# Editing a nanobody against a Caenorhabditis ANK_REP_REGION domain-containing protein

Target, an ANK_REP_REGION domain-containing protein from Caenorhabditis (possibly a single domain of it): MPAAAEEKATAMLLQCIENGRVDILCSILSQMKNKADFHEQVDVICCSEGTLLHIAVTLDSTDTVSALLANGVNACVQNNEGKTAFQCCKSDAVRNAFVQEVLRAITMSK

Starting nanobody, numbered sequentially along the chain: QVQLQESGGGLVQAGGSLRLSCAASGSISSMYNMGWYRQAPGKQREFVAISTRWFRWDAGSVKGRFTISRDNAKNTVYLQMNSLEPEDTAVYYCNVFERKSEYWGQGTQVTVSA

A model of the two together, with the target as the first chain:
């Protein structure tokens, strides 16, 4: 059964994240982020860890976290334990990726 | 171990078409993701297209002109390249990966003349 593009997008993004393919991830995100259903697909709770961003944090992948944040993924979504992806960070490198994106967003808004 | 054999590159005029092939052999399965990258002289290698068991995706620069397809019985991935432009001139590399395993072909030259 051909799945709707929206349902497949989460699966595509997850596979990129699990395989560490940040380049393919960014290619998909850049084509999606102006679509009306972007957040519906990328910010959903999609596994036990939470959203795609939670998964990236669980994998401790700084490049993946930075790519998701830079492409407008919602960092405020809480998983089923009530935690944001930032609260699940394992390393200072990944925490710093969030800090740098927040600083970038503040700088750009001025 | 996975071995990759690319073919189908060459010289073509703008507006023309080429079809690239990449046959994978060795310790390969349908779980491996297969795709294409390219590198023009003096530029960084860039993603072109990927085919997995569940989906395919094309980079924005080639969307609508290139089509990736896969024959799992032959462990072969194809890149149909239509409406070629001089900017498509590059060495095209087959890439196969699954989790932590990654393999690259030797590359095949595609040259698009004006």
């Amino acid at each position: 059964m051909p799945a709707a593009a929206e349902e497949k997008a989460t699966a595509m993004l997850l596979q990129c994240i699990e395989n560490g393919r940040v380049d393919i991830l960014c290619s998909i995100l850049s084509q999606m982020k102006n679509k009306a259903d972007f957040h519906e697909q990328v910010d959903v709770i999609c596994c036990s860890e939470g959203t795609l961003l939670h998964i990236a944090v669980t994998l401790d992948s700084t490049d993946t976290v930075s790519a998701l944040l830079a492409n407008g993924v919602n960092a405020c979504v809480q998983n089923n334990e009530g935690k944001t992806a930032f609260q699940c960070c394992k390393s200072d490198a990944v925490r710093n990726a969030f800090v740098q994106e927040v600083l970038r967003a503040i700088t750009m808004s001025k | 171990q996975v071995q990759l054999q690319e073919s189908g590159g060459g010289l073509v005029q703008a507006g023309g078409s080429l079809r690239l092939s990449c046959a994978a052999s060795g310790s390969i399965s349908s779980m491996y993701n297969m795709g294409w990258y390219r590198q023009a002289p003096g530029k960084q290698r860039e993603f072109v297209a990927i085919s997995t068991r569940w989906f395919r995706w094309d980079a924005g620069s080639v969307k609508g002109r290139f089509t990736i397809s896969r024959d799992n019985a032959k462990n072969t991935v194809y890149l149909q390249m239509n409406s070629l432009e001089p900017e498509d001139t590059a060495v095209y590399y087959c890439n196969v990966f699954e989790r932590k395993s990654e393999y690259w072909g030797q590359g095949t030259q595609v040259t698009v003349s004006a």

All structures and binding outcomes here are predictions from modelled complexes, not measurements.

## Step 1: A to Y at position 59, F to L at position 97

With these replacements, the variant is predicted to bind far less strongly than the starting design.

The binder's A59, in CDR2, only grazes target S27 and Q31, while F97, in CDR3, rests against N19, R21 and I24. The variant finds no reliable pose. Tyrosine may crowd its site, or leucine may cover too little of the ring's patch.

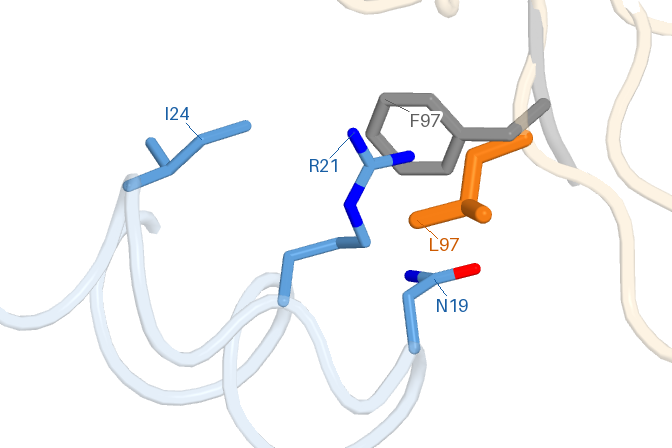
F to L at position 97 near target N19, R21 and I24, with the variant laid onto the earlier pose, the old side chain gray, the new one orange and target residues blue. Throughout, dashed lines are the polar contacts of just the one model drawn; the discussion ignores those that don't recur across predictions.

## Step 2: W to S at position 54, A to H at position 59, N to W at position 95

Against the starting design, these replacements are predicted to make a much poorer binder.

Originally, the binder's W54 (CDR2) lies against target Q15 and its N95 (CDR3) hydrogen-bonds to R21. Serine removes a broad packing surface, while histidine and tryptophan add bulk. No dependable complex emerges, and the three effects cannot be separated.

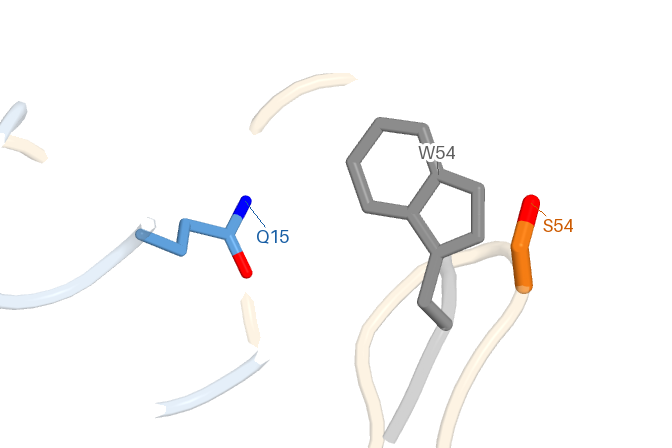
W to S at position 54, with target Q15.

## Step 3: N to L at position 33

The binding prediction for this replacement is sharply weakened relative to the starting design.

The binder's N33, in CDR1, just brushes target N19, yet leucine here leaves the model without a convincing pose. So faint a contact does not explain the loss; the position may matter for the loop's shape.

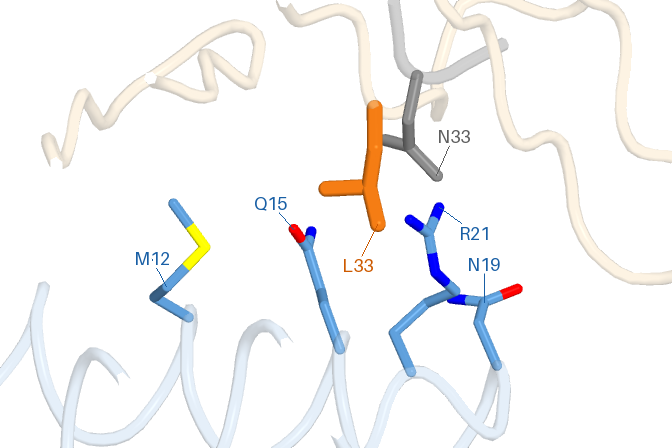
N to L at position 33, with target M12, Q15, N19 and R21.

## Step 4: I to V at position 50, F to E at position 97, R to L at position 99

This variant is expected to bind far less strongly than the starting design.

The binder's I50 (CDR2) and F97 both contact the helical target residue I24, and R99 (CDR3) makes a backbone hydrogen bond to N19. The variant's placement is uncertain. Shortening one hydrophobic partner of I24 and charging another could undermine that patch, even with R21 nearby to attract glutamate.

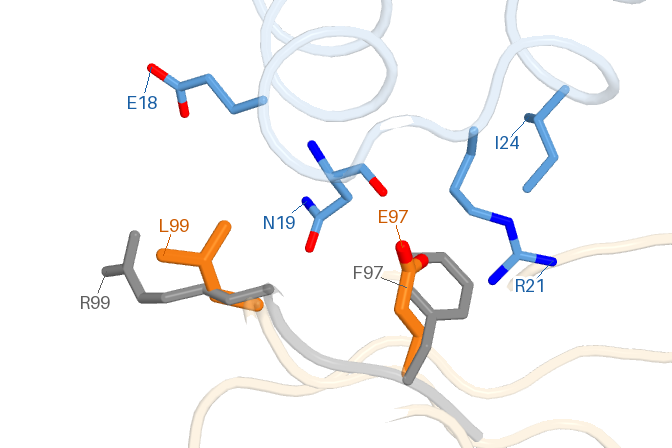
F to E at position 97 and R to L at position 99, laid onto the earlier pose, with target E18, N19, R21 and I24.

## Step 5: D to V at position 58

Against the starting design, this replacement is predicted to make a better binder, and it is carried forward.

Binder position 58, in CDR2, keeps its backbone hydrogen bond to target Q31, while framework K63 loses its own bond to Q31. These contacts do not account for the gain. Removing a charge or altering the backbone's preferred shape may help.

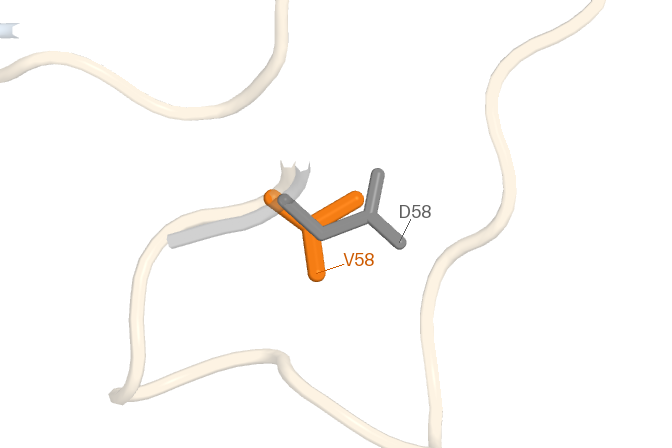
D to V at position 58, with no target residue close enough to be drawn.

## Step 6: N to P at position 33, T to F at position 52, W to T at position 54

Predicted binding improves relative to the best design so far, and all three replacements join V58.

Where the binder's N33 only skimmed target N19, P33 sits against M12 and Q15. In CDR2, T52 hardly reached Q15, whereas F52 covers A11, M12 and Q15. Position 54 trades packing against Q15 for a hydrogen bond to E7, in a target loop.

The binder's I50 also reaches M12 and F55 reaches K8 and A9, although W57 leaves M12. Nonpolar rings suit the exposed alanine and methionine of this helix, so better coverage plausibly explains the gain, but the credit belongs to the group.

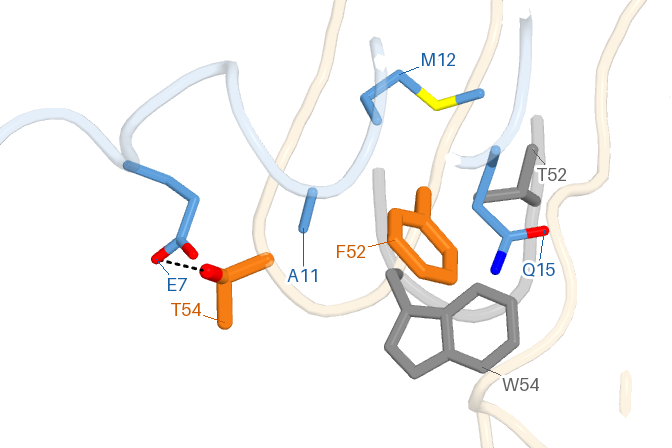
T to F at position 52 and W to T at position 54, with target E7, A11, M12 and Q15.

## Step 7: F to V at position 52

The valine variant is predicted to bind far less strongly than the best design so far.

Without the binder's F52 against target A11, M12 and Q15, no trustworthy pose is found. Valine is hydrophobic but probably too short. The similarly small threonine allowed a pose earlier, so the need for a ring may depend on the new neighbours, P33 and T54.

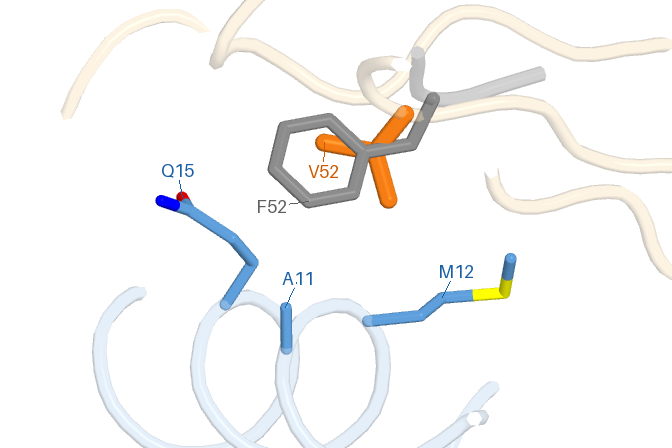
F to V at position 52, with target A11, M12 and Q15.

## Step 8: P to Y at position 33

Against the best design so far, tyrosine is predicted to make a much poorer binder.

The binder's Y33 still meets target M12 and Q15, and adds a hydrogen bond to Q15. However, F52 loses A11, F97 loses Q15, and W57 loses its hydrogen bond to S27. Binder K63 also approaches the like-charged target K35. The larger ring seems to disturb more than its new bond repays.

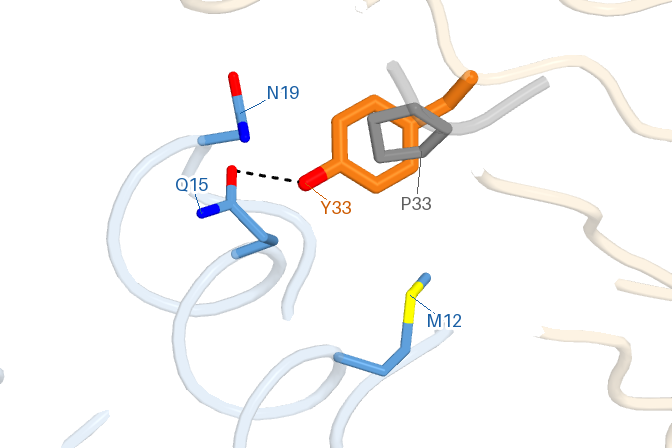
P to Y at position 33, with target M12, Q15 and N19.

## Step 9: P to D at position 33, W to L at position 57, F to V at position 97

The binding forecast falls steeply relative to the best design so far.

Beforehand, the binder's P33 and F97 both touch target M12 and Q15, while W57 (CDR2) hydrogen-bonds to S27 and leans on I28 and Q31. The variant cannot be placed with confidence. A charge beside methionine, the loss of tryptophan's hydrogen-bond donor and reduced bulk at 97 could each contribute.

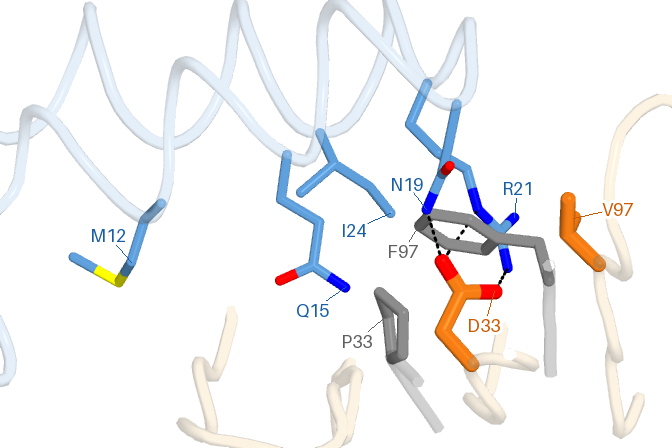
F to V at position 97 and P to D at position 33, with target M12, Q15, N19, R21 and I24.

## Step 10: W to H at position 57, E to N at position 98

This variant is predicted to bind more strongly than the best design so far, and both replacements are kept.

The binder's H57 preserves tryptophan's hydrogen bond to target S27 and its contact with I28 and Q31, and also nestles against S27. Position 98, in CDR3, only grazes N19 before and after, and F97 loses contact with Q15. A compact polar ring may fit this partly polar helix face better, though removing the charge at 98 could also be responsible.

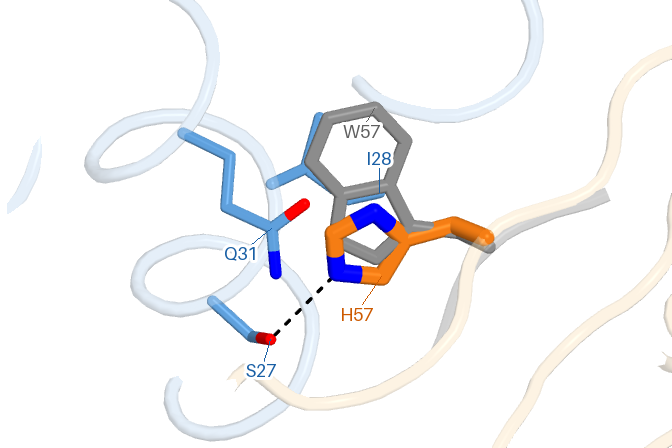
W to H at position 57, with target S27, I28 and Q31.

## Step 11: F to H at position 52, H to Y at position 57, N to Y at position 95

Against the best design so far, these replacements are expected to give a far poorer binder.

The binder's H52 keeps target A11 and M12 but loses Q15. Y57 adds hydrogen bonds to Q31 and the S27 backbone, Y95 retains the bond to R21 while also lying against it, and F97 gains M12 and Q15.

Meanwhile, framework Y37 stops packing against D23, I50 leaves I24, and V58 loses its backbone bond to Q31. The bulkier tyrosines may displace established contacts, or histidine may suit the nonpolar patch poorly.

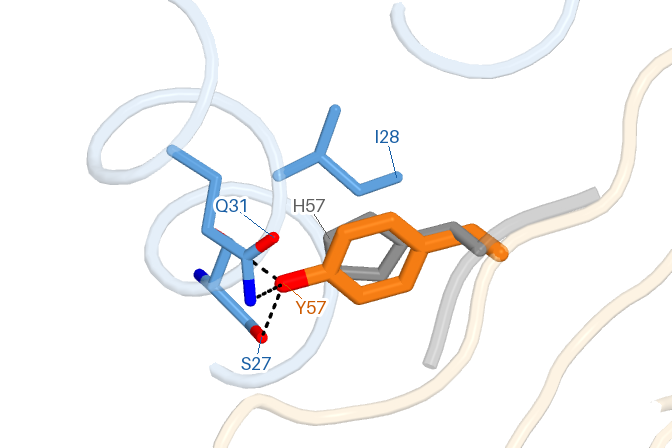
H to Y at position 57, with target S27, I28 and Q31.

## Step 12: R to L at position 53, F to T at position 97

Predicted binding is greatly weakened relative to the best design so far.

The binder's R53 (CDR2) scarcely meets target A11, whereas F97 spans N19, R21 and I24. The model settles on no credible pose. Losing the ring is the likelier cause, consistent with the leucine, glutamate and valine variants, but none of these changes position 97 alone.

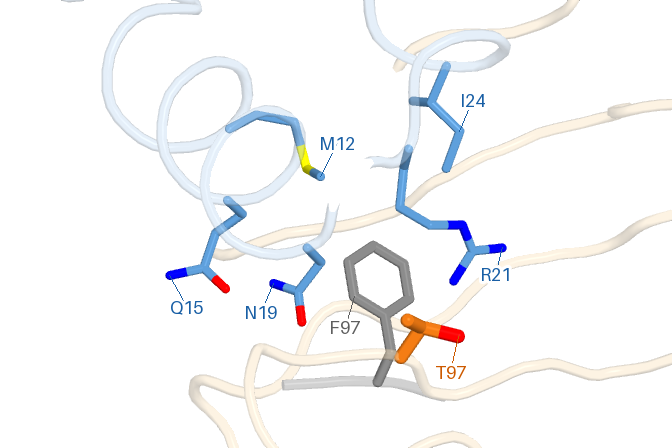
F to T at position 97, laid onto the earlier pose, with target M12, Q15, N19, R21 and I24.

## Step 13: P to F at position 33

The phenylalanine variant is predicted to bind less strongly than the best design so far.

The binder's F33 retains contact with target M12 and Q15, but I50 loses M12, F52 loses A11, and T54 loses its hydrogen bond to E7. As with tyrosine, a large ring here appears to push CDR2 out of place.

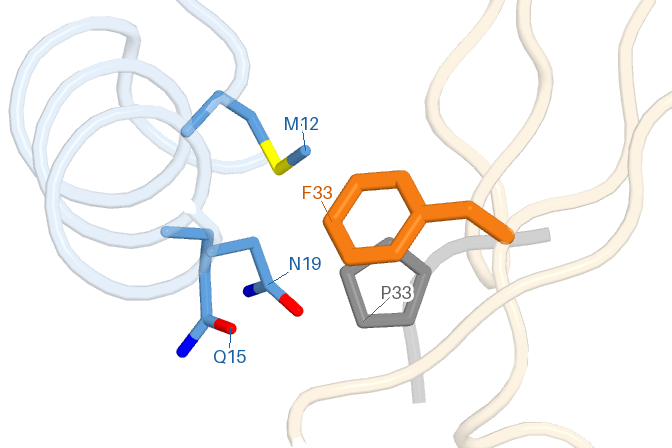
P to F at position 33, with target M12, Q15 and N19.

## Step 14: H to K at position 57, N to D at position 95, R to Y at position 99

Against the best design so far, this combination is predicted to make a much poorer binder.

The pose changes. The binder's K57 has no lasting contact where histidine held target S27, I28 and Q31. D95 forms a salt bridge with K8 instead of a hydrogen bond to R21. Y99 moves the backbone bond from N19 to Q15 and lies across Q15, C16, N19, R21 and I24. These new interactions apparently fail to compensate for the earlier arrangement.

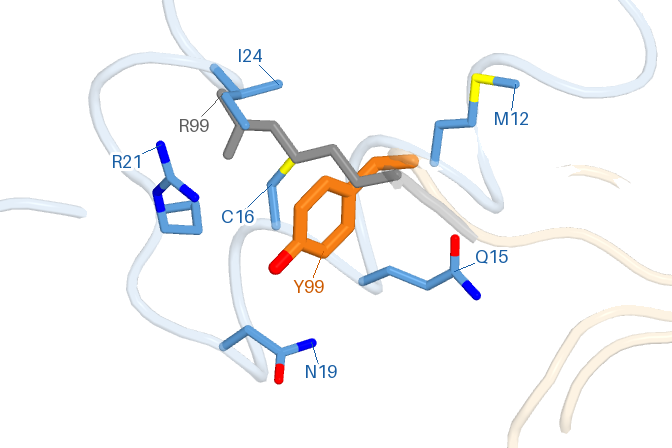
R to Y at position 99, with the old binder laid onto the new pose and target M12, Q15, C16, N19, R21 and I24.

## Step 15: F to G at position 55

The binding prediction is weakened relative to the best design so far.

The binder's F55, in CDR2, bridges target E7, A9, M12 and I28, while glycine only skims M12. P33 loses M12 and Q15, and I50 loses M12. Although F52 gains C16 and R99 forms a salt bridge with E18, the missing ring and a more flexible loop probably cost more.

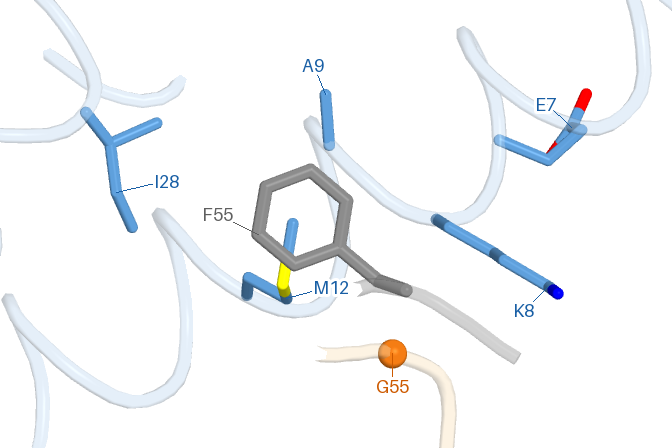
F to G at position 55, with target E7, K8, A9, M12 and I28.

## Step 16: I to V at position 50, T to P at position 54, E to Y at position 102

This variant is expected to bind far less strongly than the best design so far.

Beforehand, the binder's I50 spans target M12 and I24, T54 hydrogen-bonds to E7, and E102 (CDR3) forms a salt bridge with R21. Valine shortens the first side chain, proline removes the hydroxyl and tyrosine removes the charge. No reliable pose remains, and any of these losses could matter.

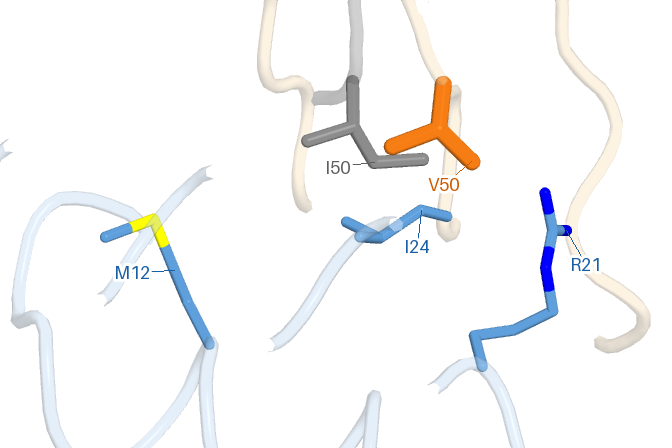
I to V at position 50, with target M12, R21 and I24.

## The resulting design

The best design overall comes from step 10 and carries P33, F52, T54, H57, V58 and N98. It is predicted to bind far better than the start, with a confidently modelled interface.

Final sequence: QVQLQESGGGLVQAGGSLRLSCAASGSISSMYPMGWYRQAPGKQREFVAISFRTFRHVAGSVKGRFTISRDNAKNTVYLQMNSLEPEDTAVYYCNVFNRKSEYWGQGTQVTVSA

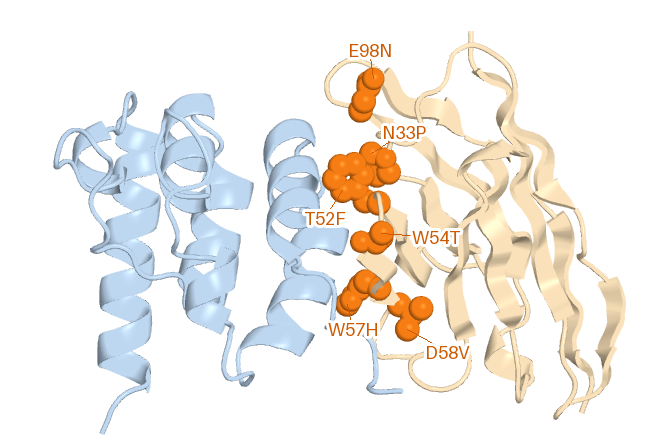
The whole final complex, with the target pale blue, the binder pale orange and side chains that differ from the start as orange spheres.

## What this target wants from a binder

The predictions favor hydrophobic cover over the target's helical M12, I24 and their neighbours, supplied by binder F47, I50, F52, F55 and F97. Single replacements support the rings at 52 and 55; the case for I50 and F97 rests on combined changes. Position 33 does best with compact proline beside M12 and Q15, and worse with large aromatics.

Around this core, the favored design places polar partners. Binder Y37, N95 and E102 engage target R21, with Y37 also bonding to D23. T54 bonds to E7 and H57 to S27, while V58 and R99 make backbone hydrogen bonds to Q31 and N19. Valine is preferred to aspartate at 58.

The predictions argue against shrinking the core rings, crowding position 33, or adding hydrogen bonds and salt bridges at the expense of existing packing.